# An antibody Fv against a WGR domain-containing protein

How can an antibody cover exposed aromatic side chains while accommodating the acids and bases around them? That is the problem posed by a largely helical site on this WGR domain-containing protein from a marine sediment metagenome.

Target: MTRLVVCRASETDTGNHYHREGEKRFYVTIIRDTRVGFLLGPYSNHQEAVDHVEHGRKLATGADFWADFDSFGTVSLPAEVSKRTVFGS

Starting design: VH: EVQLVESGGGLVQPGGSLRLSCAASGFSLSSAGMHWVRQAPGQGLEWVAYIGRYQDYTSYADSVKGRFTISADTSKNTAYLQMNSLRAEDTAVYYCARNSFYYSGGRRTTFMDYWGQGTLVTVSS VL: DIQMTQSPSSLSASVGDRVTITCRASQSIGNYLAWYQQKPGKAPKLLIYSASTLQSGVPSRFSGSRSGTDFTLTISSLQPEDFATYYCQQNGGYRGEWTFGQGTKVEIK

Computed backbone of the complex, before any changes:
């Protein structure tokens, strides 16, 4: 069984109104304890990321038994920030 | 209160099939995974199978791979163990047990916090 | 494959005795070990998880510890209701597999 590496995200955008100047990119995320991993993306709109959350979850749970206990969701980042994802887009 | 009730045990011939059920109450199977654990007469506990809370992760002991299938129906809040190609060594009391986990400070483990009372499967000619 | 070796297979002790049961893993499993108690004709009951954390409702006379791949369950003062068989169980830490030790039967003299 493959183990996922989940890292603390220092660039997660949770208050993007005050610094929004450019486009946003959207990602599917896994949250494990206090750490955020990037599973899929980038996507150009929020709904596209939302539509991939279940796919990301299935990929994660297939690769890592412990993902069964994690939370899954989405995050937006400024377009100039690039995150590598575990499973691509 | 959390309760697990197994059913479906009985006498079956070698090579036969049987389906066990584990009806859960007091929690939703969508919130917790489930184990099957068996105990042959006079013997210790042997883990058999696990299904995750999202029902798309399963795992099996080597002794049952290819013959047993764990599944769950969250609308009925019931887990199942389909047992095919049964052998004499599969004779045991079969328990279902709820999976729980501890996850703090980089430490994580799973354990079986609630158990049913078991159902007996006897495989004999 | 992770093997769990419990010792002793059985023991006899008097009420009030300190009882120690050992479980050795065939490879490193971190703190991913639980202890269960089973009385005749009953389902197992969780005592300890994560090697040393007591489950809610378990008396404080039970404790667990780890040294490398050796794990110990201790009953500081054996009570009549502690007559049972005890099992350790591991989950390998990173894998979805679970293995029980063979059990230790505790009998009261």
């Amino acid at each position: 069984m493959t183990r996922l590496v989940v890292c603390r995200a220092s660039e997660t955008d949770t208050g993007n109104h005050y610094h929004r100047e450019g486009e946003k990119r959207f990602y599917v995320t896994i949250i494990r304890d206090t750490r955020v991993g990037f599973l899929l993306g980038p996507y150009s709109n929020h709904q596209e990321a939302v539509d991939h959350v279940e796919h990301g979850r299935k990929l994660a749970t297939g690769a890592d038994f412990w993902a069964d206990f994690d939370s899954f969701g989405t995050v937006s980042l400024p377009a100039e920030v690039s995150k590598r994802t575990v499973f691509g887009s | 209160e959390v309760q697990l009730v197994e059913s479906g045990g009985g006498l079956v011939q070698p090579g036969g099939s049987l389906r066990l059920s584990c009806a859960a109450s007091g929690f939703s199977l969508s919130s917790a995974g489930m184990h099957w654990v068996r105990q042959a007469p006079g013997q210790g506990l042997e883990w058999v199978a696990y299904i995750g809370r999202y029902q798309d992760y399963t795992s099996y002991a080597d002794s049952v791979k290819g013959r047993f299938t764990i599944s769950a129906d969250t609308s009925k809040n019931t887990a199942y163990l389909q047992m095919n190609s049964l052998r004499a060594e599969d004779t045991a009391v079969y328990y279902c047990a709820r999976n729980s986990f501890y996850y703090s400070g980089g430490r994580r483990t799973t354990f079986m916090d609630y158990w049913g009372q078991g159902t007996l499967v006897t495989v004999s000619s | 494959d992770i093997q769990m070796t419990q010792s002793p297979s059985s023991l006899s002790a008097s009420v009030g005795d300190r009882v120690t049961i050992t479980c050795r893993a065939s490879q490193s499993i971190g703190n991913y070990l639980a202890w269960y108690q089973q009385k005749p004709g009953k389902a197992p009951k969780l005592l300890i998880y994560s090697a040393s954390t007591l489950q809610s409702g378990v008396p404080s006379r039970f404790s667990g510890s780890r040294s490398g791949t050796d794990f110990t369950l201790t009953i500081s003062s054996l009570q009549p209701e502690d007559f049972a068989t005890y099992y350790c169980q591991q989950n390998g830490g990173y894998r979805g597999e679970w293995t029980f030790g063979q059990g230790t039967k505790v009998e009261i003299k």

The target presents F65, W66 and F69, bordered by basic R32, R57 and K58 and acidic D33, D68 and D70. Numbering is sequential along each chain. Nothing here is measured: structures are predicted, and each effect is judged by the model's interface score. The starting design is the first lead.

## VL Y to W at position 94

What does a larger ring do in CDR-L3?

Result: The variant ranks far lower. VL Y94 only grazes target W66, and with tryptophan the model cannot place the antibody reliably. So slight a contact does not explain the drop.

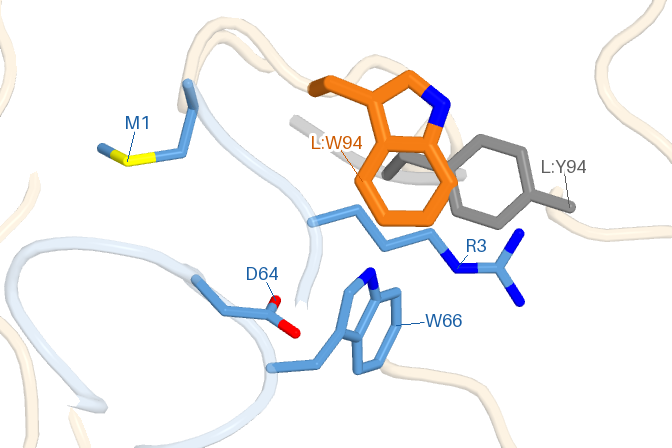
VL W94, overlaid on the earlier pose near target D64 and W66, with the old side chain gray, the new orange and target residues blue. The close-ups each come from a single predicted structure, whose polar contacts are dashed; some don't hold up in repeat predictions, and the text doesn't count them.

## VH Y to D at position 50, R to K at position 108

How does a CDR-H2 acid fare alongside a different CDR-H3 base?

Result: The pair is predicted to be very harmful, leaving no dependable pose. VH Y50 touches target F65 and hydrogen-bonds to D68, which aspartate might repel. VH R108, against target W66, changes too, so the cause is unresolved.

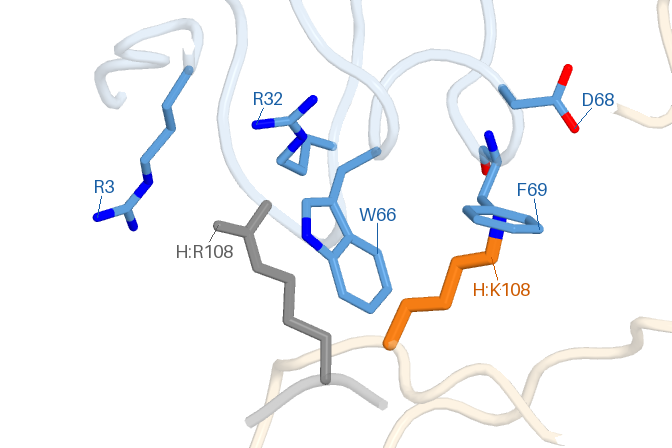
VH K108, overlaid on the earlier pose near target R32, W66 and F69.

## VH D to E at position 56, Y to D at position 57

What do neighboring acids do in CDR-H2?

Result: This variant scores far below the current lead, and its placement is uncertain. Glutamate could preserve VH D56's salt bridge to target R57, but aspartate seems a poor substitute for the VH Y57 ring against target F65.

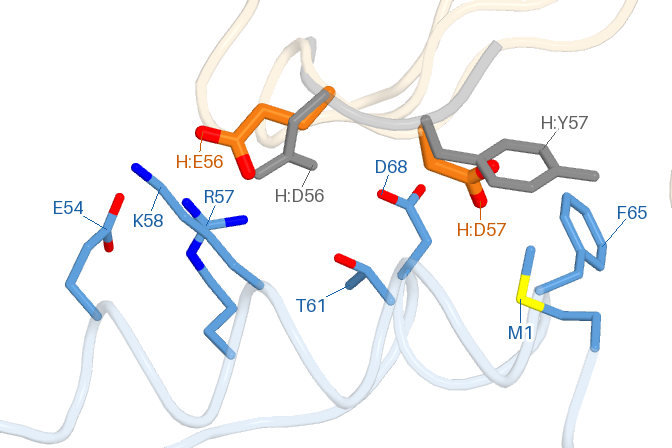
VH E56 and D57 with target R57, K58, T61 and F65.

## VH R to L at position 53, Y to I at position 54, Y to T at position 103

How do smaller side chains fare across CDR-H2 and CDR-H3?

Result: They are greatly inferior by the score, with no trustworthy pose. In the lead, VH R53 hydrogen-bonds to the backbone of target D68 and D70, VH Y54 touches R57, D68 and F72, and VH Y103 meets R32. Any of these could matter.

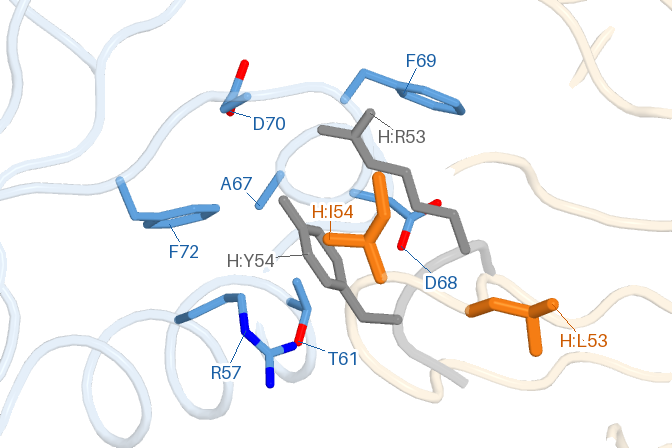
VH L53 and I54, overlaid on the earlier pose near target R57, D68 and D70.

## VH Y to F at position 54, Y to D at position 103; VL N to R at position 91

What follows from removing a CDR-H2 hydroxyl and adding charges to both third loops?

Result: The variant ranks much lower and docks unreliably. VH F54 retains a ring, VH D103 loses the one beside target R32, and VL R91 replaces a residue without lasting target contact. Their effects cannot be separated.

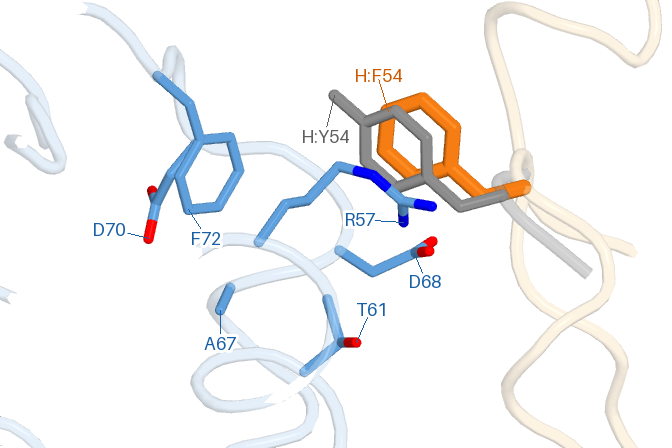
VH F54 with target R57, D68, D70 and F72.

## VH G to D at position 52, R to Q at position 108, T to V at position 109

How does a CDR-H2 acid combine with a less polar CDR-H3?

Result: The prediction is strongly harmful, with the pose in doubt. VH G52 skims target D68, so aspartate may bring crowding and repulsion. The other mutations alter residues beside target W66 and could contribute.

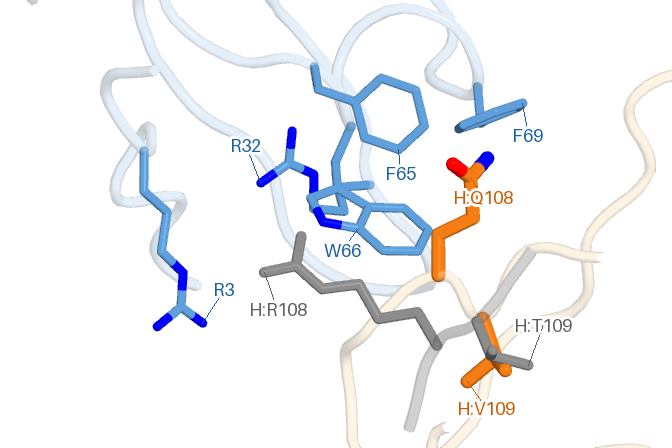
VH Q108 and V109, overlaid on the earlier pose near target R32 and W66.

## VH F to W at position 101

What does a broader ring do in CDR-H3?

Result: It is predicted to be harmless, ranking about level, and is not kept. Either ring rests on target F69. VH R108 gains salt bridges to target D33 and D70 while VH Y103 leaves R32, for no net benefit.

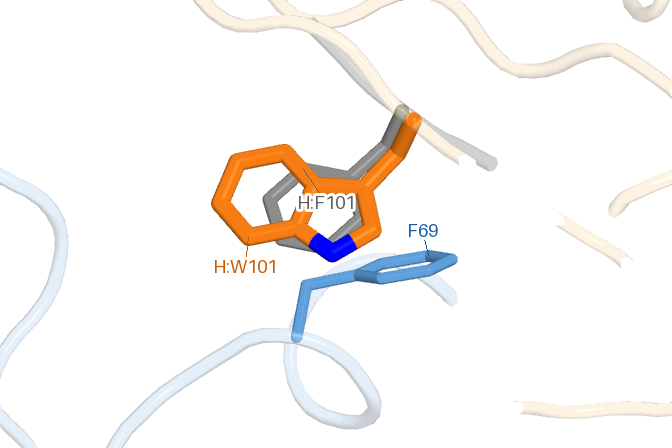
VH W101 with target F69.

## VH D to E at position 56, T to I at position 58

How does CDR-H2 respond to a longer acid and a nonpolar neighbor?

Result: The variant ranks higher and becomes the current lead. VH E56 retains the salt bridge to target R57 and reaches K58, despite approaching acidic E54. VH position 58 makes no lasting contact before or after. Extra reach may help, though neither mutation is isolated; this also points to VH D57 as the earlier acid pair's likelier problem.

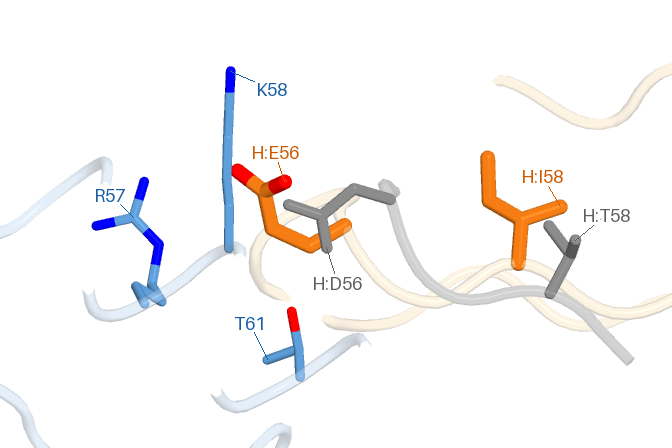
VH E56 and I58 with target R57, K58 and T61.

## VH Y to E at position 54, R to S at position 108; VL G to S at position 96

What happens with polar replacements in CDR-H2, CDR-H3 and CDR-L3?

Result: The variant scores far below the current lead and has no settled placement. Glutamate replaces the VH ring beside target D68, possibly causing repulsion. Serine shortens the VH side chain at target W66 and enlarges the VL residue near F65.

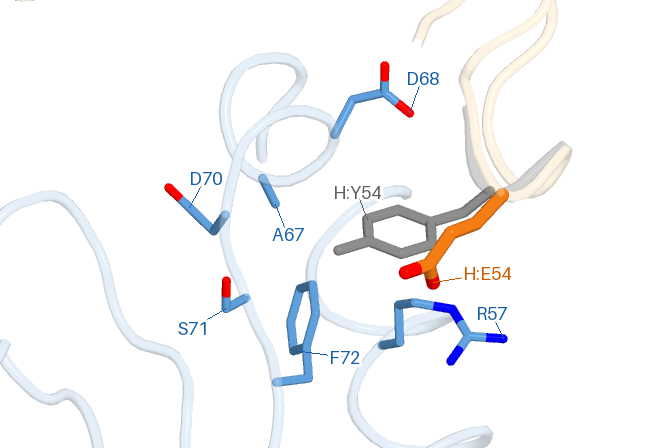
VH E54, overlaid on the earlier pose near target R57, D68 and D70.

## VH R to F at position 108

How does a ring compare with a base in CDR-H3?

Result: Phenylalanine is inferior by the score. It contacts target R32, W66 and F69 and removes the like-charge pairing with R32, so the contacts do not explain the decline. Arginine's ability to reach nearby target acids may matter.

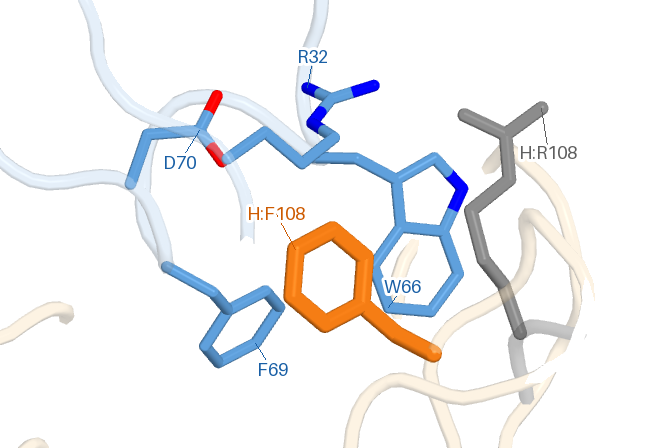
VH F108 with target R32, W66, F69 and D70.

## VH Y to W at position 103, G to A at position 105, T to D at position 110

What do added bulk and an acid do in CDR-H3?

Result: The variant ranks far lower, without a credible pose. In the lead, VH Y103 hydrogen-bonds to target R32 and VH G105's backbone to D33. VH T110 meets target F65, W66 and F69, where burying a charge is plausibly costly.

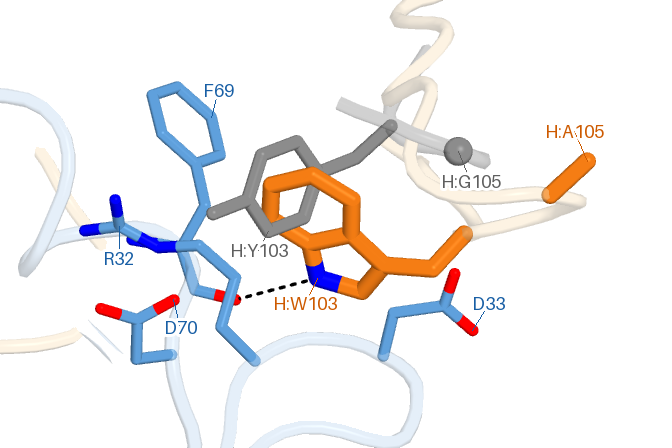
VH W103 and A105 with target R32, D33, F69 and D70.

## VH T to V at position 110

What if this CDR-H3 hydroxyl becomes a methyl?

Result: The mutation is predicted to be helpful and joins the current lead. Valine touches the same three target aromatics, probably suiting them better with similar shape and less polarity. CDR-H2 gains close contacts with target T61, F65 and D68 but loses hydrogen bonds to D68 and D70.

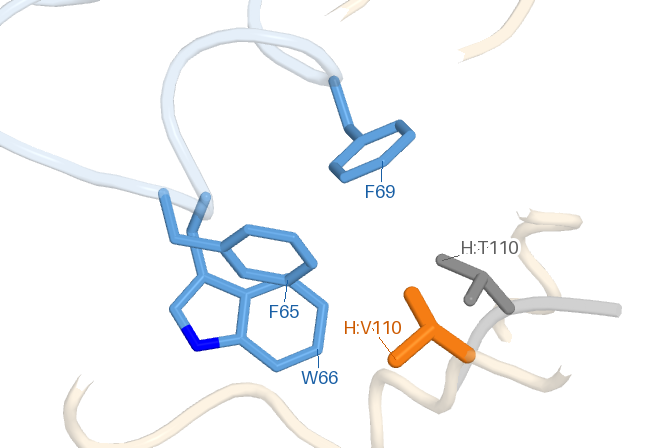
VH V110 with target F65, W66 and F69.

## VL Y to L at position 32, E to L at position 97, W to F at position 98

How do nonpolar replacements fare in CDR-L1 and CDR-L3?

Result: Superior by the score, this variant becomes the current lead. VL L32 still meets target W66 and VL F98 still meets F65, while VL position 97 remains without steady contact. VL G93 loses its backbone hydrogen bond to target W66, and VH R108 gains contact with D33. Smaller side chains may fit better, but the credit is shared.

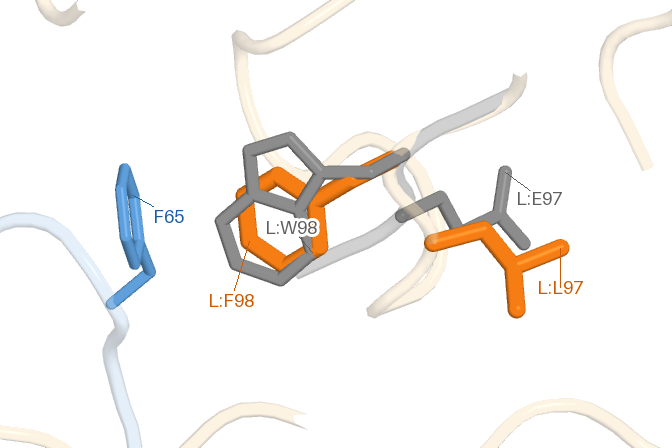
VL F98 and L97 with target F65, the old binder overlaid on the new pose.

## VH Y to H at position 50; VL F to M at position 98

What do histidine in CDR-H2 and methionine in CDR-L3 do together?

Result: They are predicted to be very harmful, and the pose becomes uncertain. Both original rings lie against target F65, which may need broad, nonpolar aromatic partners.

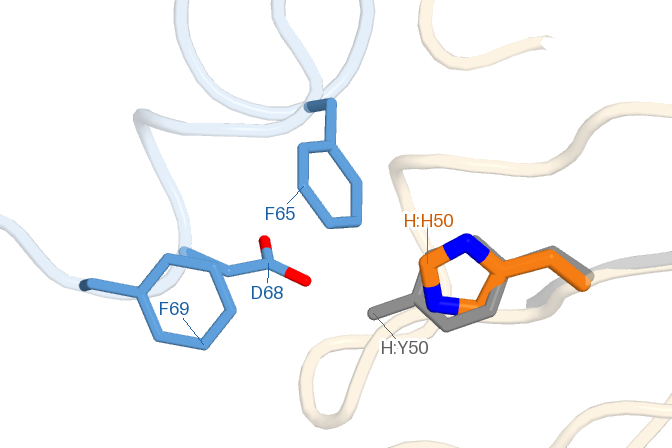
VH H50, overlaid on the earlier pose near target F65, D68 and F69.

## VH R to P at position 53, F to L at position 101

How does a stiffer CDR-H2 pair with an aliphatic CDR-H3 residue?

Result: The variant scores far below the current lead. VH L101 retains target W66 and F69 and adds F65. VH P53 touches target D68 but, lacking both a backbone NH and arginine's donors, loses the hydrogen bonds there. That is the likelier cause, though VH R108 also loses contact with target R32 and D33.

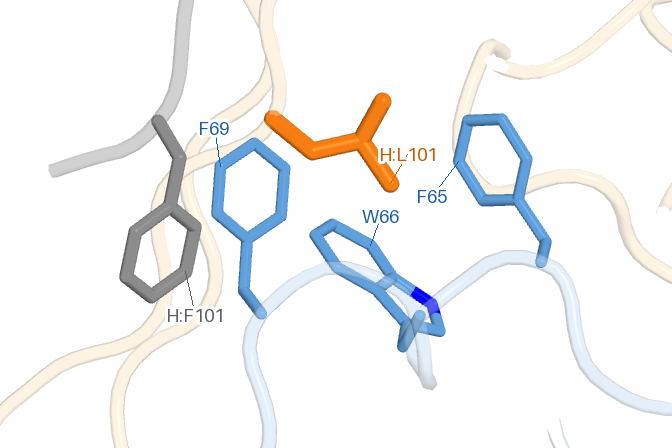
VH L101 with target F65, W66 and F69.

## What this target wants

The best design carries VH E56, I58 and V110 with VL L32, L97 and F98. It ranks far above the start, with a confidently predicted interface.

Final design: VH: EVQLVESGGGLVQPGGSLRLSCAASGFSLSSAGMHWVRQAPGQGLEWVAYIGRYQEYISYADSVKGRFTISADTSKNTAYLQMNSLRAEDTAVYYCARNSFYYSGGRRTVFMDYWGQGTLVTVSS VL: DIQMTQSPSSLSASVGDRVTITCRASQSIGNLLAWYQQKPGKAPKLLIYSASTLQSGVPSRFSGSRSGTDFTLTISSLQPEDFATYYCQQNGGYRGLFTFGQGTKVEIK

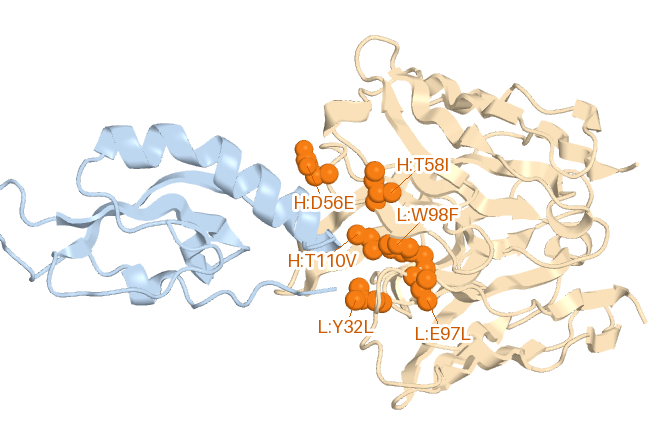
The final complex, target pale blue and binder pale orange, with side chains changed from the start as orange spheres.

The predictions favor nonpolar cover for target F65, W66 and F69: rings at VH 50, 57 and 101 and VL 98, valine at VH 110, and leucine at VL 32. Around that core, they favor VH R53 hydrogen-bonding to target D68, VH Y54 against R57 and D68, VH E56 alongside K58 and T61, and VH R108 forming salt bridges to D33 and D70.

They disfavor tryptophan at VL 94 and phenylalanine at VH 108. Acids facing the target's aromatics or D68, and proline at VH 53, also look risky, though that evidence comes from combined mutations.